The site on VacJ poses a problem of mixed chemistry. Acidic side chains from helices and loops lie among prolines, aliphatic residues and a tryptophan, so a binder has to cover greasy surface without leaving nearby charges and backbone groups unpaired. The binder here is a nanobody, with residues numbered sequentially along each chain rather than by an antibody scheme. All structures and effects on binding come from a predictive model's assessment of the interface, not from measurement.

Target sequence: MYEINRSLAIIKPKQQFQEWLATCIDPAPDVTLEELRKDATALLIPEFDDEESALQFVYSNFGALFERELEDWVVDESLWPASRSLKLFKEWFDIEIHSMVTDMVEDDFANMQVPSLSLH

Starting nanobody: EVQLVESGGGLVQPGGSLRLSCTTSTSFSRRMLMGWYRQAPGKQRELVASITSRGSTNYADSMKGRFTISRDNARNTVFLEMNNLTTEDTAVYYCNAELIILAKPVGSYWGQGTQVTVSS

At the start, the binder's CDR1 lies against target R68, D72, W73 and V75, with its R31 reaching to target D39. CDR3 covers target I25, the loop from P27 to V31, and E35, L36, D39 and W73. This design is the current lead, and every swap is made in the binder.

Trial 1 combines S29→T and R30→K in CDR1 with L102→H in CDR3, and predicted affinity decreases. In the current lead, S29 hydrogen-bonds to the backbone of target D72, R30 forms a salt bridge with that aspartate, and L102 rests on target D39. The variant cannot be placed reliably, so the responsible swap is unknown.

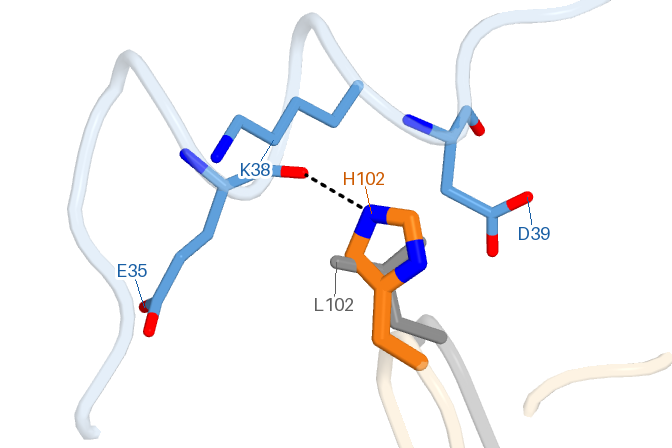
L102→H near target E35, K38 and D39, with the old side chain gray, the new one orange and target residues blue. Only one of the repeated predictions is pictured each time, with dashes for its possible hydrogen bonds; the text follows the consensus of the predictions, so the two can differ.

Trial 2, R30→F with Y109→V, underperforms in silico. Phenylalanine cannot reproduce the arginine's salt bridge to target D72, and valine has less reach than the tyrosine lying on target I25 and P27. Either loss could matter, but no dependable complex emerges.

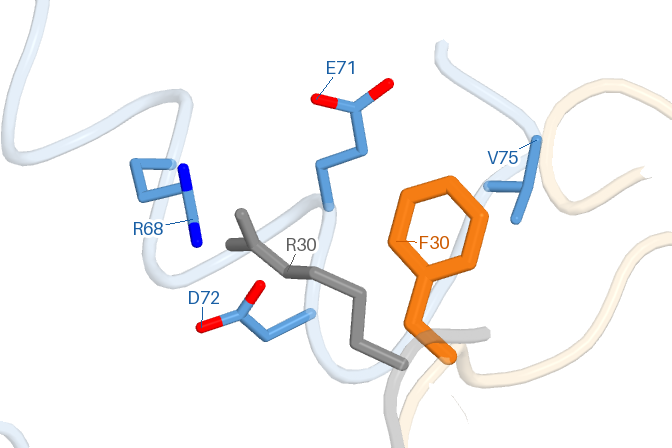
R30→F with target R68, E71, D72 and V75.

Trial 3 makes the single CDR3 swap L99→W, which is favored by the calculation. Leucine packs against target I25 and W73. Tryptophan keeps both contacts and adds a hydrogen bond to the W73 backbone, so a broad ring bearing a donor appears to suit this patch. This variant becomes the current lead.

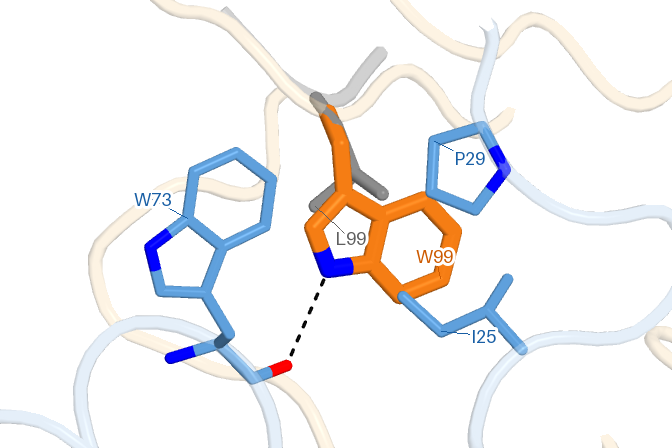
L99→W with target I25, P29 and W73.

Trial 4 brings together S29→F, R30→M and G107→S, and the variant is much less likely to bind, by the model. The CDR1 swaps remove a hydroxyl and a positive charge from residues that bond to target D72, while G107 has no stable contact to lose. Stripping that polar edge is a plausible cause, though the new binding geometry is unresolved.

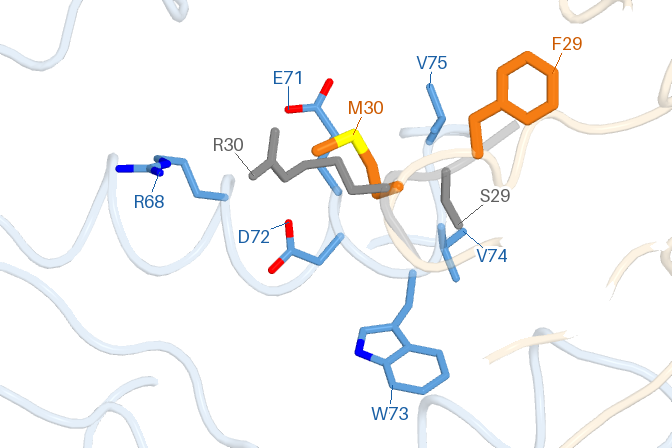
S29→F and R30→M beside target R68, D72, W73 and V75.

In trial 5, R31→F, V106→N and Y109→L are expected to reduce affinity sharply. Binder R31 pairs with target D39, V106 nestles among target P29, D30, V31 and W73, and Y109 bonds to the backbone of target P27. The swaps remove a charge and put an amide on largely nonpolar surface, but without a credible pose their effects cannot be separated.

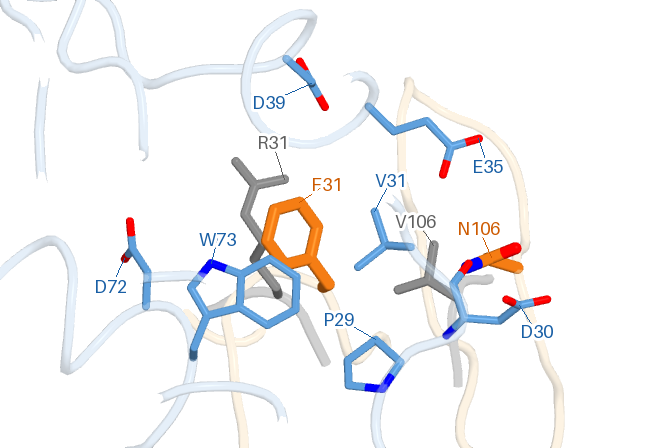
V106→N and R31→F among target P29, V31, D39, D72 and W73.

Trial 6 pairs R31→S with W99→V and is strongly disfavored by the calculation. Both original side chains lie against target W73, and both replacements are much shorter. That probably leaves the tryptophan poorly covered, although the model settles on no clear arrangement.

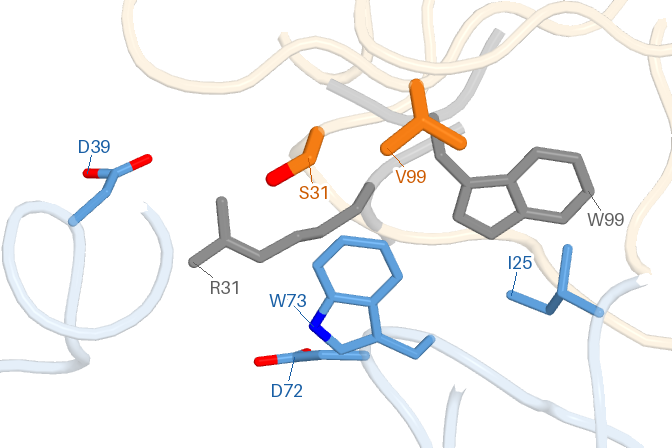
R31→S and W99→V with target I25, D39, D72 and W73.

With R31→G alone in trial 7, predicted affinity decreases steeply. Arginine spans the site, its stem against target D72 and W73 and its tip paired with D39. Glycine offers neither stem nor charge and may loosen the loop. No trustworthy pose remains, which suggests that this side chain is an anchor.

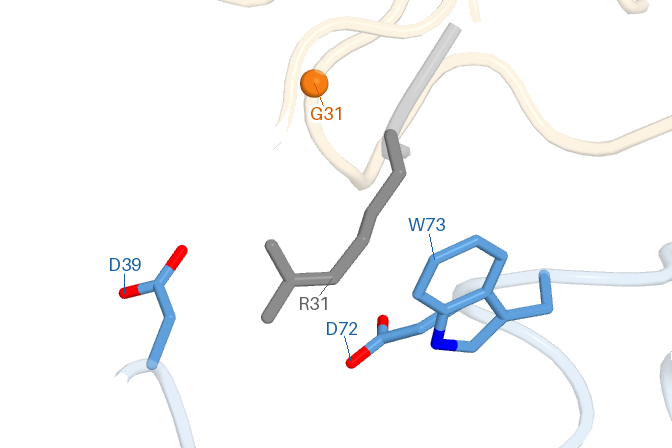
R31→G with target D39, D72 and W73.

Trial 8 introduces F28→M, S29→A and I101→F, a set that underperforms in silico. Binder position 28 only grazes target V75 either way. Alanine still touches target W73 but loses the serine's hydrogen bonds to the D72 and W73 backbones. F101 meets the same target residues as isoleucine, yet neighboring L102 loses its backbone bond to target D39, perhaps because the ring crowds the loop.

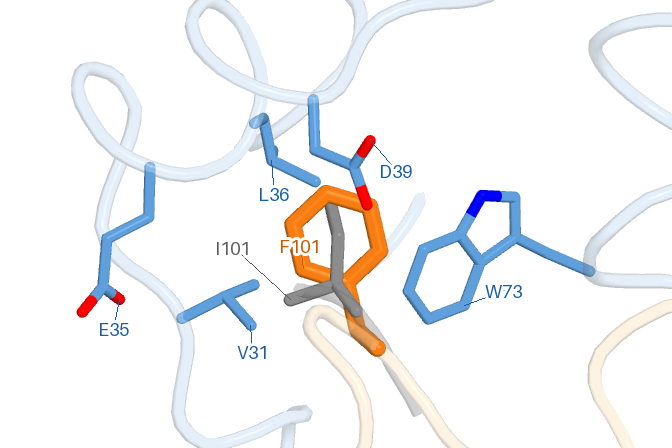
I101→F among target V31, E35, L36, D39 and W73.

Trial 9 changes CDR3 by K104→R and G107→V, and predicted affinity increases. Arginine retains the lysine's salt bridge with target E35 and also bonds to the backbone of target D30. Valine fills a previously unused position against target I25 and P29, and binder Y109 gains a bond to the target D26 backbone. Either swap could contribute, and both pass into the current lead.

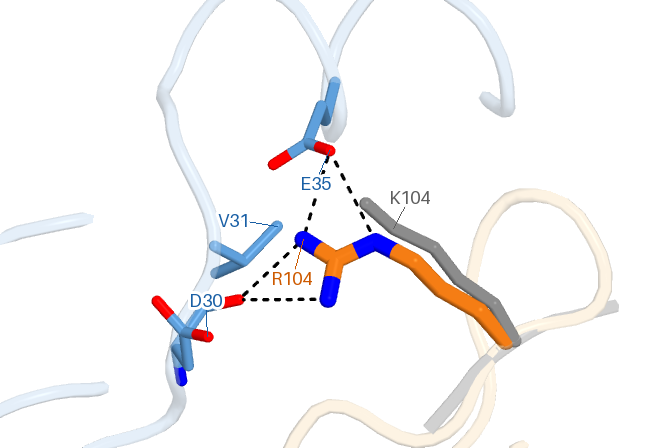
K104→R with target D30, V31 and E35.

Trial 10, L102→R with V107→Q, is disfavored by the calculation. R102 keeps the leucine's contacts with target E35, K38 and D39 but forms no salt bridge. Q107 trades packing on target P29 for contact and a hydrogen bond with P27. A charge beside target K38 or the loss of compact nonpolar packing may outweigh the new bond.

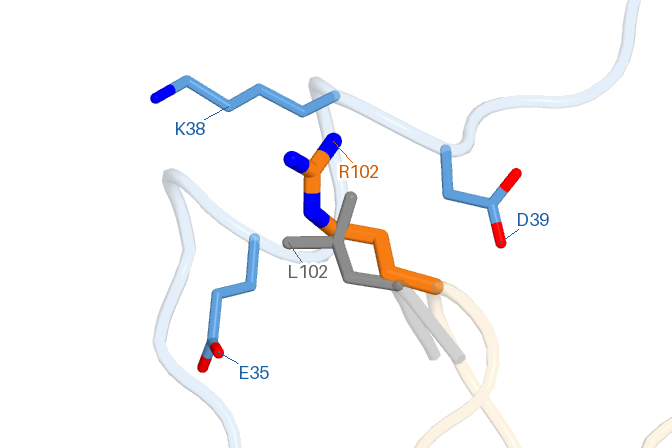
L102→R with target E35, K38 and D39.

For trial 11, I100→V, R104→D and V107→G together are expected to reduce affinity. Binder position 100 makes no lasting contact in either form. Aspartate gives up the arginine's bonds to target D30 and E35, as expected of an acid facing acids, and glycine abandons target I25 and P29. Nearby binder residues I101, L102 and V106 also lose some packing.

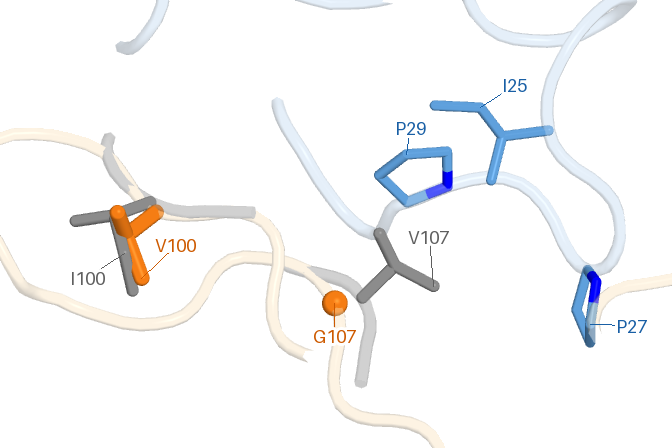
V107→G and I100→V near target I25, P27 and P29.

Trial 12 is R31→K alone, which makes the design less likely to bind, by the model. Lysine preserves the packing on target D72 and W73 and the backbone bond to D72, but loses both the salt bridge and the hydrogen bond to target D39. Its shorter reach is the likely reason, since the charge is unchanged.

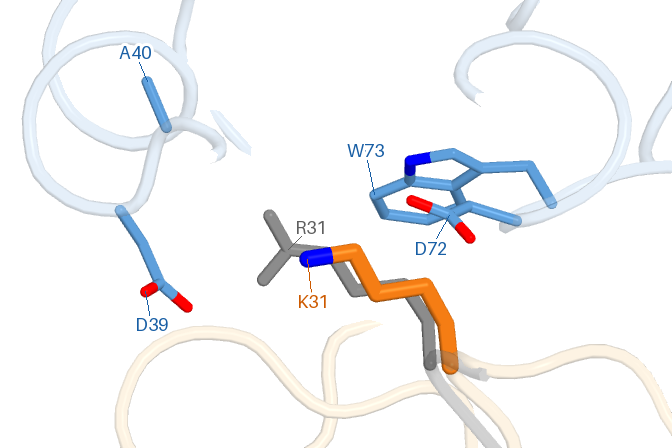
R31→K with target D39, A40, D72 and W73.

Trial 13 applies L102→D, R104→H and V107→L, and predicted affinity decreases. D102 gains a salt bridge with target K38 but no longer packs on E35 or D39. H104 fails to hold target D30 or E35, and L107 touches target I25 without P29. The new ion pair apparently cannot offset these losses.

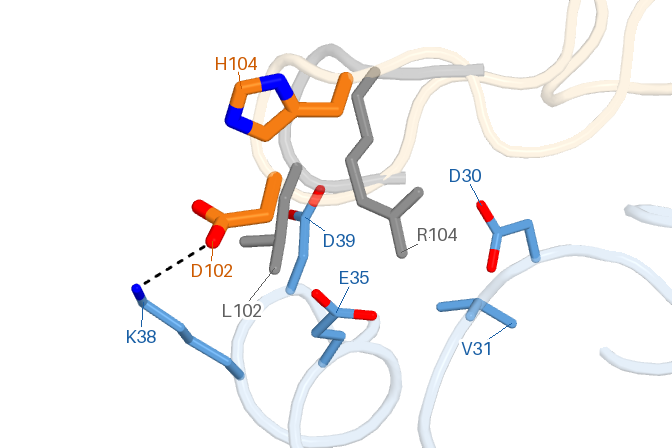
L102→D and R104→H with target D30, E35, K38 and D39.

Trial 14 tests R31→S by itself, and it underperforms badly in silico. Serine merely brushes target D72, leaving the arginine's contacts with D39 and W73 unmade, while binder W99 loses its bond to the W73 backbone. Set against the milder decline with lysine, this suggests that a long, positively charged side chain is useful here even without the D39 salt bridge.

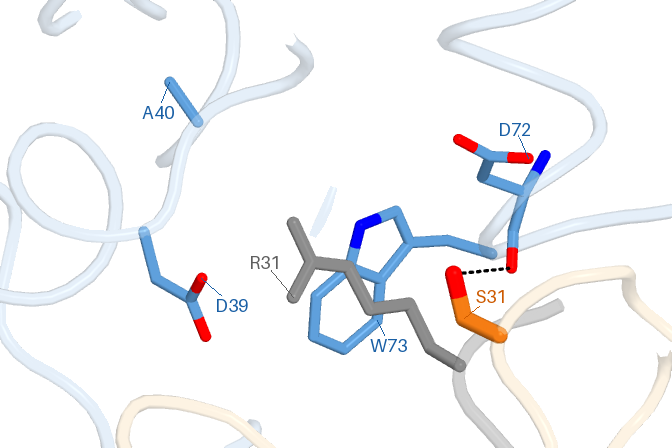
R31→S with target D39, A40, D72 and W73.

In trial 15, R104→D with V107→G is disfavored by the calculation. Again the aspartate leaves target D30 and E35, and glycine keeps only faint contact with target P29. New hydrogen bonds from binder V2, S29 and Y109 do not appear to compensate. The pair therefore lowers predicted affinity without the I100→V of trial 11.

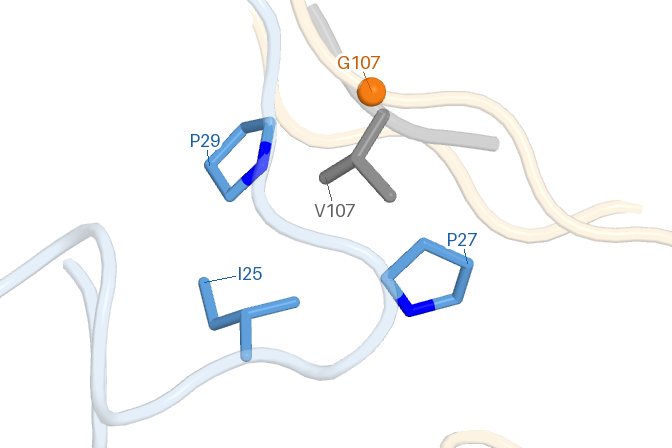
V107→G with target I25, P27 and P29.

Trial 16, I101→L, leaves predicted affinity essentially unchanged. Leucine covers target V31, L36, D39 and W73 as isoleucine does and also touches E35, while binder R104 picks up a salt bridge to target D30. The pocket seems to accept either isomer, and the current lead keeps isoleucine.

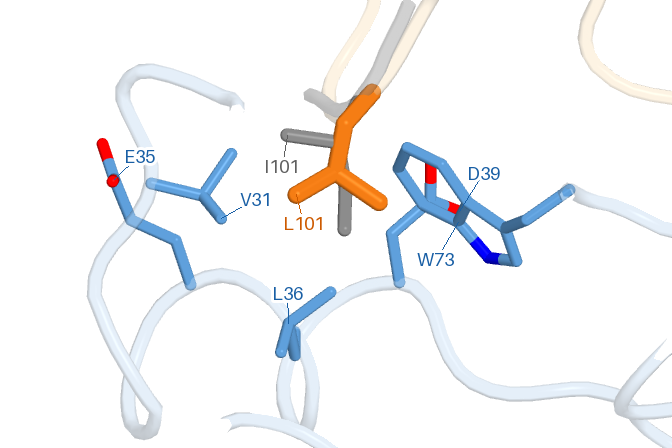
I101→L among target V31, E35, L36, D39 and W73.

Trial 17 joins R31→S to L102→H and is expected to reduce affinity severely. Both original residues engage target D39, and the variant has no convincing placement. The serine swap was already very costly alone, so little can be learned about histidine.

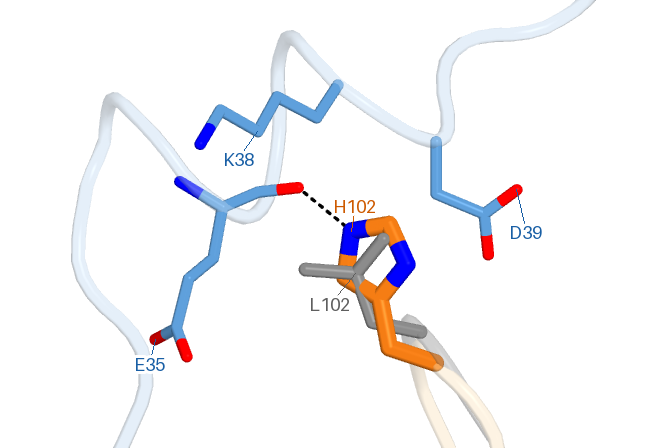
L102→H with target E35, K38 and D39.

Trial 18 combines R31→K, W99→Y and I101→L, and it outperforms the current lead in silico. K31 again holds target D72 and W73 without D39. Y99 packs on target I25 and W73 but lacks the tryptophan's hydrogen bond, and L101 extends its contact to target E35. The lysine was unfavorable alone and the leucine neutral, so the gain may come from tyrosine or from the way these residues fit together around W73. The contacts do not settle it, and all these swaps are kept.

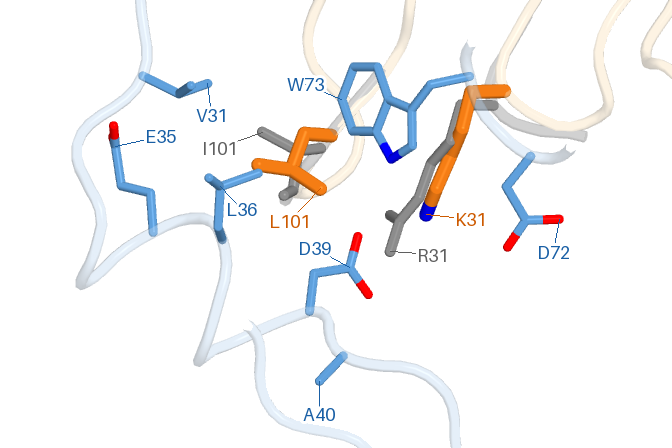
I101→L and R31→K with target V31, E35, L36, D39, D72 and W73.

That variant is the best overall, with a confidently modelled interface and far higher predicted affinity than the start. Relative to the starting nanobody it carries R31→K, L99→Y, I101→L, K104→R and G107→V.

Final nanobody: EVQLVESGGGLVQPGGSLRLSCTTSTSFSRKMLMGWYRQAPGKQRELVASITSRGSTNYADSMKGRFTISRDNARNTVFLEMNNLTTEDTAVYYCNAEYILLARPVVSYWGQGTQVTVSS

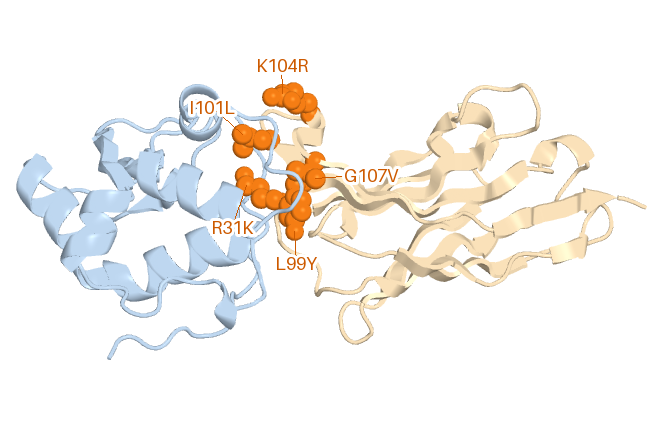
The final complex, with the target pale blue, the binder pale orange and side chains that differ from the start as orange spheres.

The predictions favor a binder that surrounds target W73 with substantial side chains: an aromatic residue at binder position 99, leucine or isoleucine at 101, and a long basic residue at 31. Arginine is preferred at 31 when compared alone, while lysine works alongside Y99 and L101. On the evidence of combined swaps, the predictions also favor binder S29 and R30 against target D72, L102 over target D39, arginine at 104 toward target E35 and D30, and valines at 106 and 107 with Y109 along the target's proline-rich loop.

The clearest thing to avoid is a small residue at binder position 31. Designs that remove the polar groups at binder 29 and 30, charge position 102, or pair an acid at 104 with glycine at 107 are also disfavored. An added hydrogen bond or salt bridge does not ensure a predicted gain when packing is lost along with it.